The target is a bacterial DUF1844 domain-containing protein.

Target sequence: MVEEKMSQSEMQFIQFVSMLSNSAMQHLGKFINPVTGKIEKSLEAAKATIDLLAMFKEKTKNNLTRREEETLNNSLANLQLNYADEAKREEEKPKGETKKSP

Starting nanobody, numbered sequentially: EVQLVESGGGLVQPGGSLRLSCTASGMNFENADMGWYRQAPGNQRELAATILLFDIKLYADSVKGRFTISRDKNTVYLQMNSLKPEDTAVYYCHLGVFFSLFSLSEYWGQGTQVTVSS

Here is the predicted structure of the unmutated complex.
Amino acid sequence: MVEEKMSQSEMQFIQFVSMLSNSAMQHLGKFINPVTGKIEKSLEAAKATIDLLAMFKEKTKNNLTRREEETLNNSLANLQLNYADEAKREEEKPKGETKKSP
Amino acid sequence: EVQLVESGGGLVQPGGSLRLSCTASGMNFENADMGWYRQAPGNQRELAATILLFDIKLYADSVKGRFTISRDKNTVYLQMNSLKPEDTAVYYCHLGVFFSLFSLSEYWGQGTQVTVSS
């Protein structure tokens, strides 16, 4: 790498990772939904977003700059840890709660 | 209303140090990306350093090892050590907030001049 500054492509990739990470955190209940002003938790949506990032990591293998790779890997690790924490919290809820998705 | 207030610029000799600060007000910034861009005369504005979610810190290659970005709630700092003449630029605080997928709002400070000269 001989670039002194980030390319537009690299900046767009970093923004893409930030965008999906923010969305996943909203669905994990860590950030409010800024449109509704409420915590709108959905572990299913969070997992789908995290799985999407993991798929992009696999598809971009050996094709990322060091900064892109580090950002993606660190973001995924943190999101997976947060997901596991919230999944465990959901598992510990009282029996009898019903969650149905159409 | 979001406002960014920068401070800490100035004139220093090569090898010197400066610390920039930028305080954001007007919303909760816990989930925002915060950082610093710089623009030298005749050049395009470029990223110097930014803090992303999970305290992930990114630096331009030209400043890595000399600049340190840090954050305390709504204030971001840039410690600039071993300053060189090529670091001379106007430094702009930048705040990026995602309200939803593909809905990025960006906010910019007024800029603070950093001049490194003998």
């Amino acid at each position: 790498m001989v670039e002194e500054k980030m390319s537009q492509s690299e900046m767009q990739f970093i923004q893409f990772v930030s965008m999906l990470s923010n969305s996943a955190m909203q669905h994990l209940g860590k950030f409010i939904n800024p449109v509704t002003g409420k915590i709108e938790k959905s572990l299913e949506a969070a997992k789908a977003t995290i799985d999407l990032l993991a798929m992009f990591k696999e598809k971009t293998k050996n094709n990322l700059t060091r900064r892109e790779e580090e950002t993606l890997n660190n973001s995924l690790a943190n999101l997976q840890l947060n997901y596991a924490d919230e999944a465990k919290r959901e598992e510990e809820k009282p029996k009898g709660e019903t969650k149905k998705s159409p | 209303e979001v406002q960014l207030v920068e401070s800490g610029g100035g004139l220093v000799q090569p090898g010197g140090s400066l610390r920039l600060s930028c305080t954001a007000s007007g919303m909760n910034f816990e989930n925002a990306d915060m950082g610093w861009y710089r623009q030298a005369p005749g050049n395009q504005r470029e990223l110097a350093a930014t803090i992303l979610l999970f305290d992930i810190k990114l630096y331009a290659d030209s400043v890595k090892g000399r600049f340190t970005i840090s954050r305390d709630k709504n204030t971001v700092y840039l410690q600039m050590n071993s300053l060189k003449p090529e670091d001379t630029a106007v430094y702009y605080c930048h705040l990026g907030v995602f309200f939803s997928l593909f809905s990025l709002s960006e906010y910019w400070g007024q800029g603070t001049q950093v001049t490194v000269s003998s």

All structures and binding effects here are computed predictions, not measurements.

The first mutant is F54L/L58K/F98I. Binder F54 lies against target M25, S75, N78 and L79, L58 against target I14, and F98 against target Q15, S18, M19 and N22. The predicted effect is strongly negative, so the starting design remains the parent sequence. No reliable pose emerges to show which mutation matters.

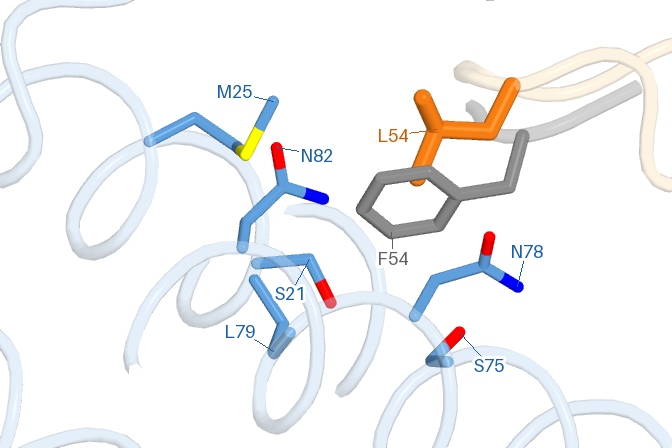
F54L laid onto the parent pose near target M25, S75 and L79, with the old side chain gray, the new one orange and target residues blue. The close-ups each come from a single predicted structure, whose polar contacts are dashed; the text follows the consensus of the predictions, so the two can differ.

F54L/G96M pairs the same CDR2 mutation with one at CDR3 G96, which has no steady target contact. This is expected to help, and it becomes the parent sequence. L54 keeps the phenylalanine's partners and adds target S21, M96 grazes target Q15, and binder E30 picks up target F31 and I32. Leucine may fit this site more snugly, though either mutation could be responsible.

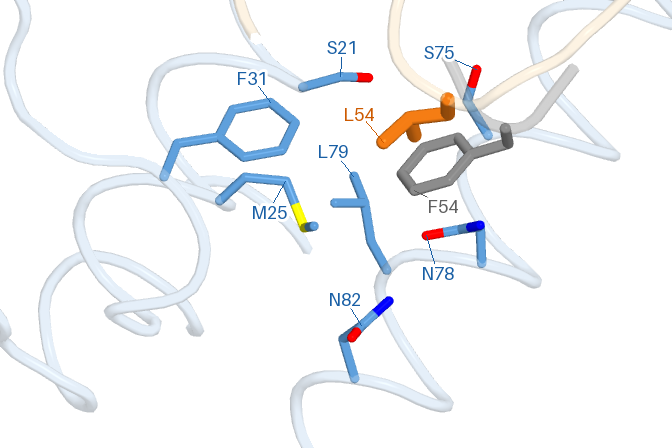
F54L among target S21, M25, N78 and L79.

L52D/S100G changes a CDR2 leucine resting on target I14 and a CDR3 serine skimming target N22. The modelled interaction gets much weaker. D52 leaves I14 and only brushes target S18 and S75, while G100 loses contact. A carboxylate is probably a poor partner for the nonpolar I14.

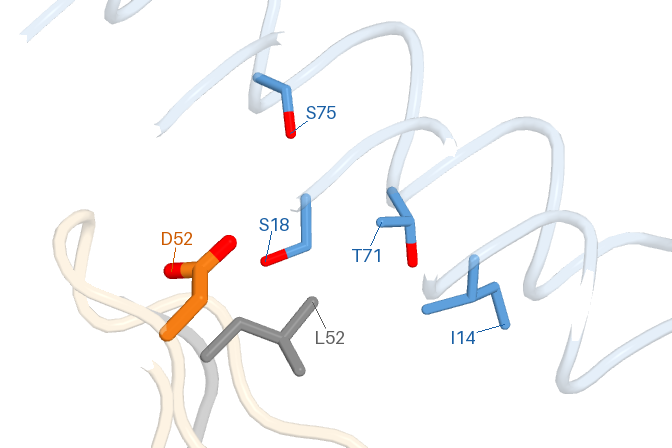
L52D near target I14, S18 and S75.

In N28A/E30I/L52V, binder N28 starts out grazing target I32, E30 touches target F31 and hydrogen-bonds to the I32 backbone, and L52 sits on target I14. The combination is expected to hurt. A28 loses contact, I30 keeps F31 without the hydrogen bond, and V52 hardly reaches I14, perhaps because valine is too short.

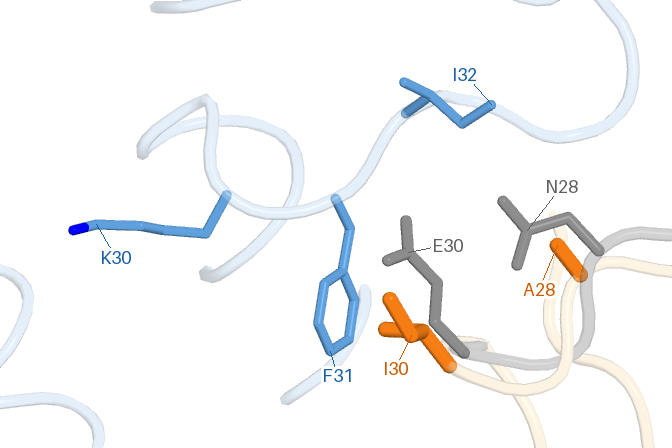
E30I and N28A beside target F31 and I32.

E30V/L53R replaces that same glutamate and the CDR2 leucine that meets target S18, S21, N22 and F31. It is predicted to destabilize the complex severely. With no dependable pose, I can only suspect that arginine is too long and charged for leucine's place.

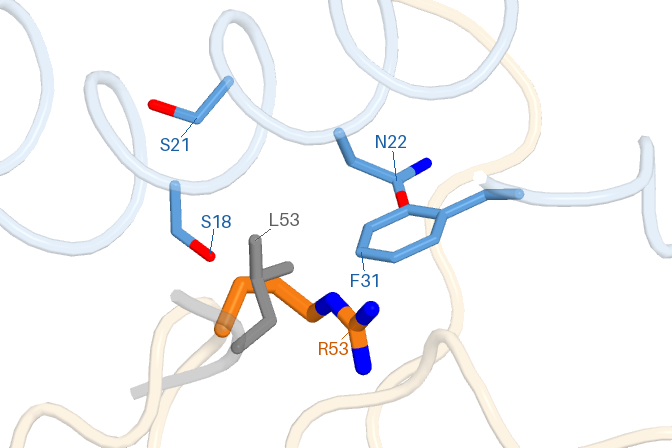
L53R near target S18, S21, N22 and F31.

L52F/L53F/F98Q enlarges the leucines on target I14 and around target S21, and removes the ring lying along target Q15, S18, M19 and N22. The predicted effect is negative. Both new phenylalanines keep their sites, but binder L54 loses target S21 and N78. Q98 hydrogen-bonds with target M19 and Q26 while giving up Q15 and S18. Crowding in CDR2 or reduced helix coverage could explain it.

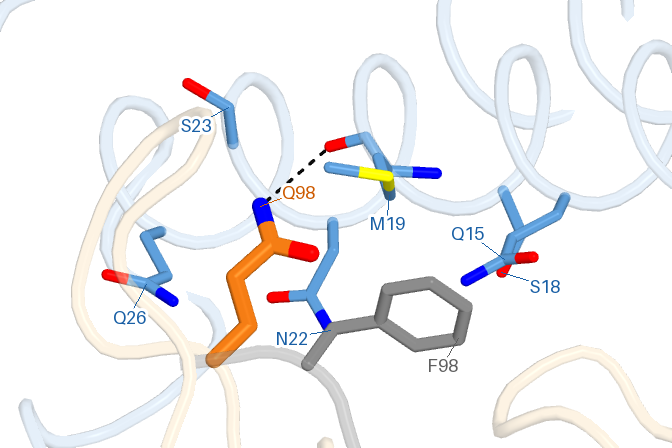
F98Q near target Q15, M19, N22 and Q26.

E30D/L104P shortens the glutamate at target F31 and I32 and replaces a CDR3 leucine touching target Q15. The modelled interaction weakens. D30 retains F31 but not the I32 hydrogen bond, and P104 makes no steady contact. Proline may also constrain the loop awkwardly.

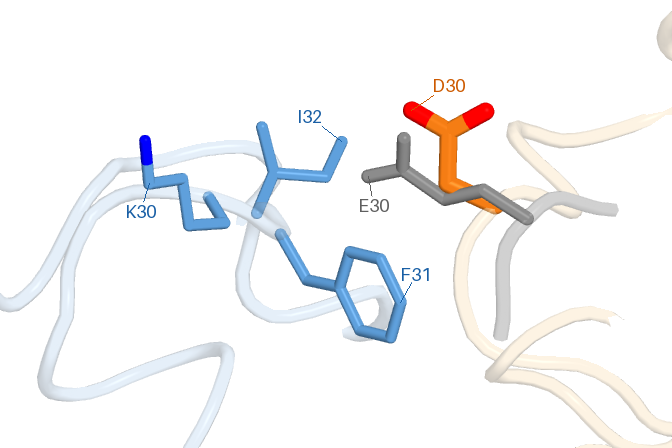
E30D beside target F31 and I32.

E30H/I56N/L58Q alters E30 again, along with binder I56, which lies on target N74 and S75, and L58, on target I14. This is expected to hurt. H30 touches target F31 and I32, N56 hydrogen-bonds to S75, and Q58 trades I14 for target R67 and a hydrogen bond to T71. The new polar contacts probably fail to repay the lost hydrophobic burial.

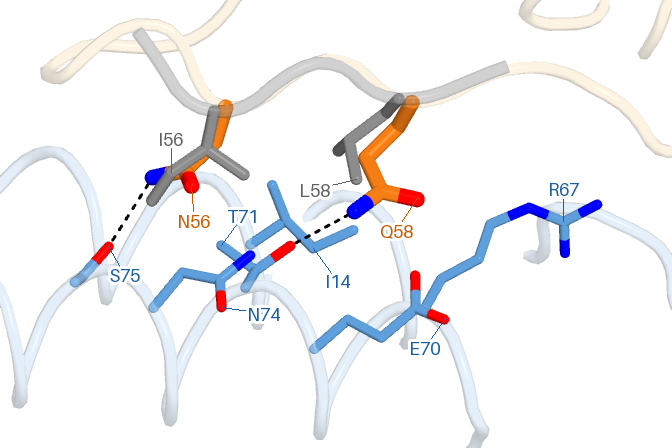
I56N and L58Q near target I14, R67, T71 and S75.

E30D/N31G/S100A changes the glutamate at target F31 and I32, an asparagine that touches F31 and hydrogen-bonds to target N22, and the serine skimming N22. It is predicted to stabilize the complex and becomes the parent sequence. D30 stays on F31, while G31 and A100 make only light contacts. Binder N28 now settles on target I32, and L101 reaches target S23. Smaller side chains may let the loops seat better, but no single mutation can be credited.

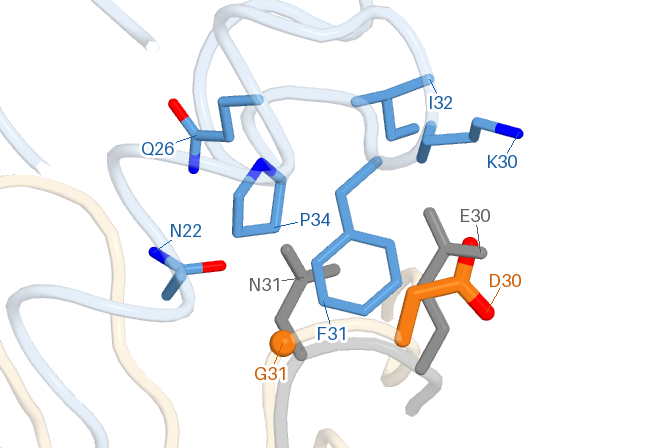
N31G and E30D near target N22, F31 and I32.

L101D/F102H targets two CDR3 residues: L101 covers target M19, L20 and S23, and F102 leans on M19. The predicted effect is strongly negative. H102 still touches M19 and adds L20, but D101 disengages and binder F98 loses some contacts. This greasy patch likely disfavors a charge.

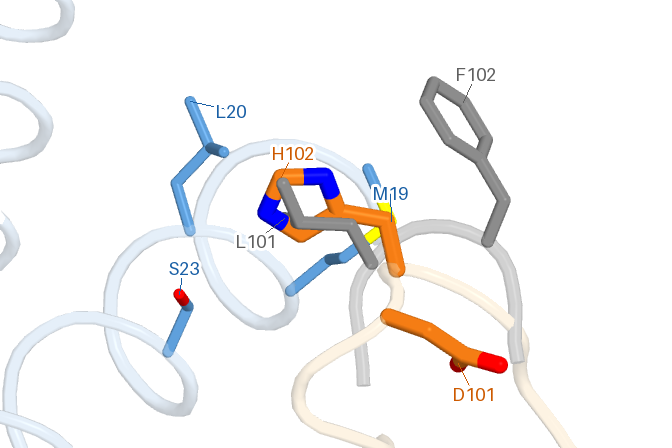
F102H and L101D near target M19, L20 and S23.

D30L/L53W/L104P replaces the aspartate on target F31, the leucine between target S18, S21, N22 and F31, and L104, which now has no steady contact. The modelled interaction gets far weaker, and the pose is uncertain. Tryptophan may be too bulky, although the proline is also a suspect.

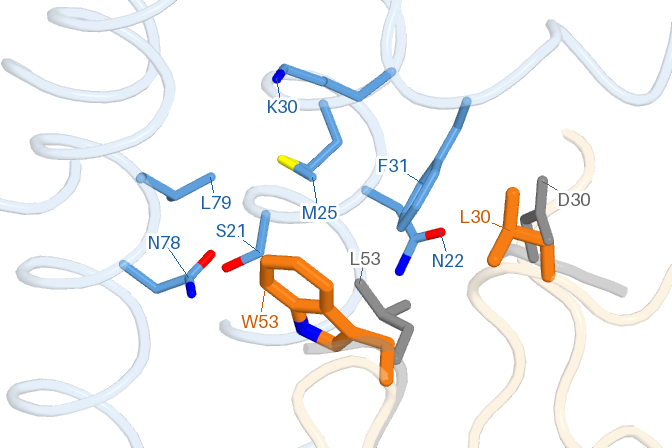
L53W and D30L near target S21, N22 and F31.

D30T/F102L changes the binder residues touching target F31 and M19, respectively. It is expected to hurt badly. T30 keeps F31, but L102 scarcely reaches M19, and binder F98 loses target Q15 and its backbone hydrogen bond to N22. The ring at 102 may help position CDR3.

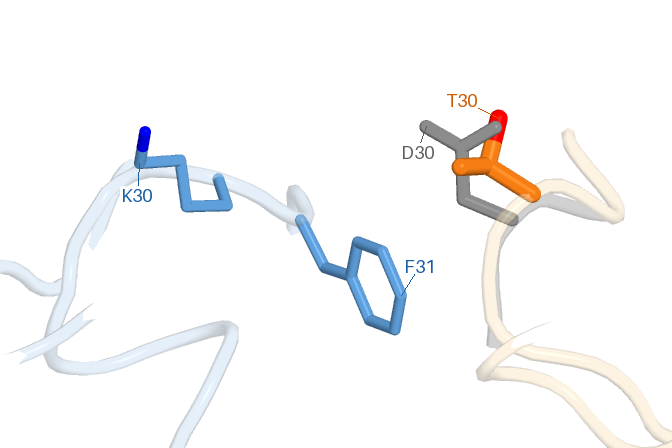
D30T beside target K30 and F31.

L54S/L104T replaces the leucine nestled among target S21, M25, S75, N78 and L79, plus the non-contacting L104. A large destabilization of the complex is predicted. S54 only grazes N78, and T104 brushes target M19. Serine probably leaves the hydrophobic M25 and L79 uncovered.

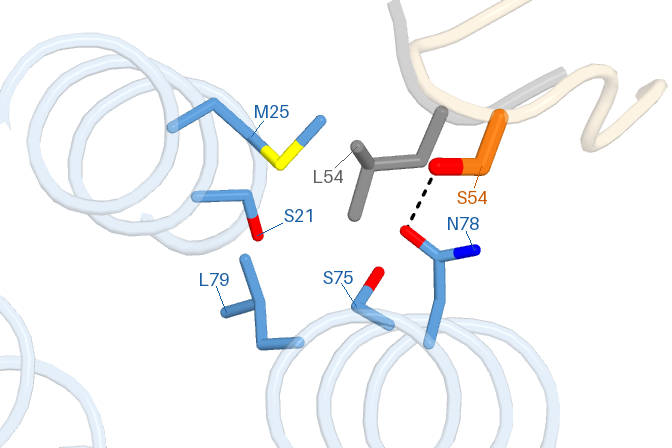
L54S among target M25, N78 and L79.

D30V/G31S changes the aspartate on target F31 and the glycine lightly touching target N22 and F31. The predicted effect is negative. V30 loses contact, while S31 touches F31 and hydrogen-bonds to N22. That bond apparently does not offset the other changes.

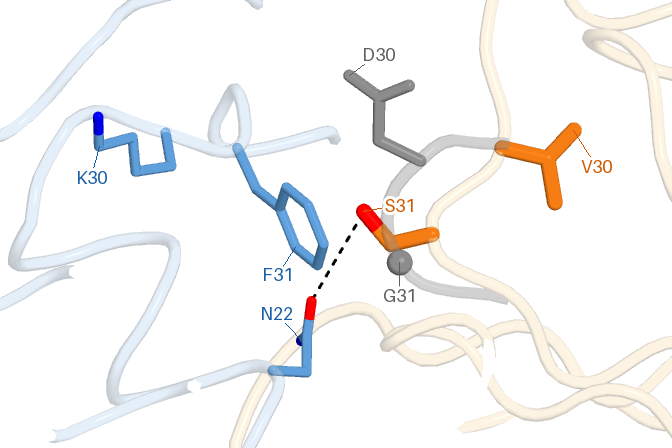
G31S and D30V near target N22 and F31.

F98L/L104V shrinks the residue spanning target Q15, S18, M19 and N22, and again alters the non-contacting L104. The modelled interaction weakens sharply, with no trustworthy pose. Leucine may be unable to match the ring's broad face against the helix.

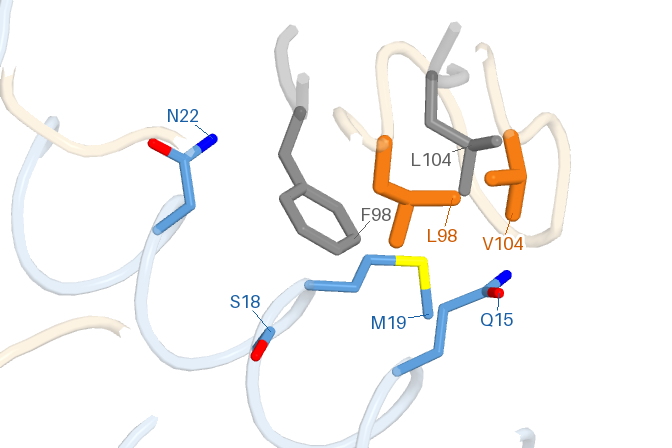
F98L from F98L/L104V, laid onto the parent pose near target Q15, S18, M19 and N22.

In D33Y/F99E/L101V, binder D33 originally hydrogen-bonds to target S18, F99 rests on target P34 and V35 with a backbone hydrogen bond to Q26, and L101 covers target M19, L20 and S23. This is expected to hurt greatly. No convincing pose is found, so the added bulk, new charge and shortened side chain are all possible causes.

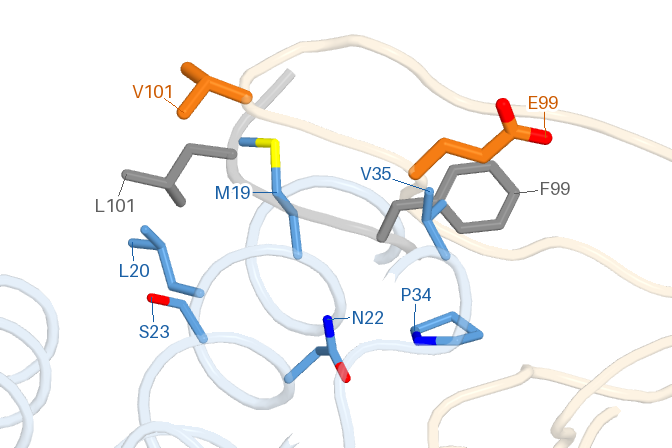
L101V and F99E laid onto the parent pose near target M19, L20, P34 and V35.

N28I/F102V replaces the binder residues lying on target I32 and M19. It is predicted to destabilize the complex. I28 loses contact, V102 only skims M19, and binder L101 slips off target S23. Valine seems too small to stand in for the ring.

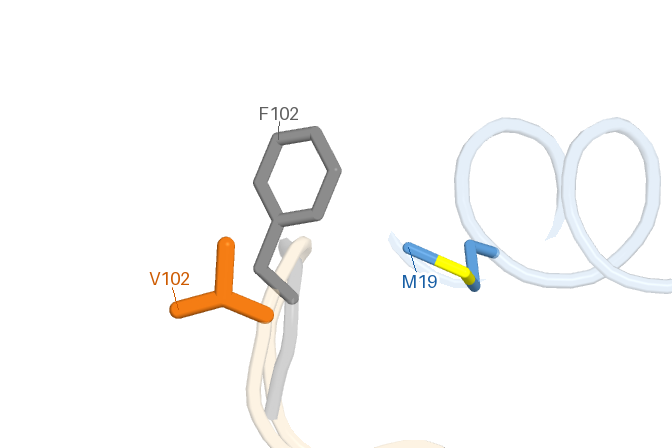
F102V beside target M19.

M27S/F98K changes a CDR1 methionine with no steady target contact and the phenylalanine along target Q15, S18, M19 and N22. The predicted effect is strongly negative, and no clear pose results. Lysine plausibly puts a charge where a flat, nonpolar surface fits better.

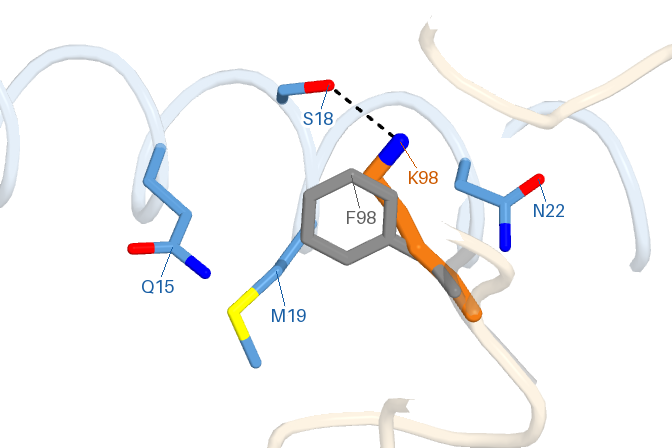
F98K near target Q15, S18, M19 and N22.

The best design overall carries E30D/N31G/F54L/G96M/S100A. Its modelled interaction is much stronger than the starting one, and its interface is predicted with confidence.

Final sequence: EVQLVESGGGLVQPGGSLRLSCTASGMNFDGADMGWYRQAPGNQRELAATILLLDIKLYADSVKGRFTISRDKNTVYLQMNSLKPEDTAVYYCHLMVFFALFSLSEYWGQGTQVTVSS

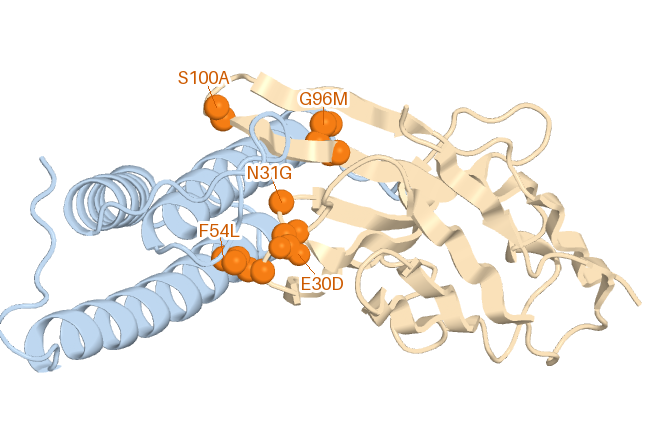
The final complex, with the target pale blue, the binder pale orange and the side chains that differ from the start as orange spheres.

The predictions favor hydrophobic coverage of the target's helices by CDR2 and CDR3. In CDR2, that means leucines at binder 52 and 58 against target I14, at 53 near target S21 and F31, and at 54 against target M25 and L79, with isoleucine at 56 on target N74 and S75. In CDR3, they favor phenylalanine at 98 along target Q15 to N22, at 99 on target P34 and V35, and at 102 on target M19, with leucine at 101 over target M19 and L20.

The best model also keeps binder D33 hydrogen-bonded to target S18 and D61 in a salt bridge with target R67. It has small residues at binder 31 and 100, and D30 and N28 against the target's F31 and I32 loop.

Since every mutant combines mutations, these preferences are inferences. They argue against charged or polar replacements at the hydrophobic contacts, larger side chains at binder 53, smaller ones at 98 or 102, and trading nonpolar contact for an extra hydrogen bond.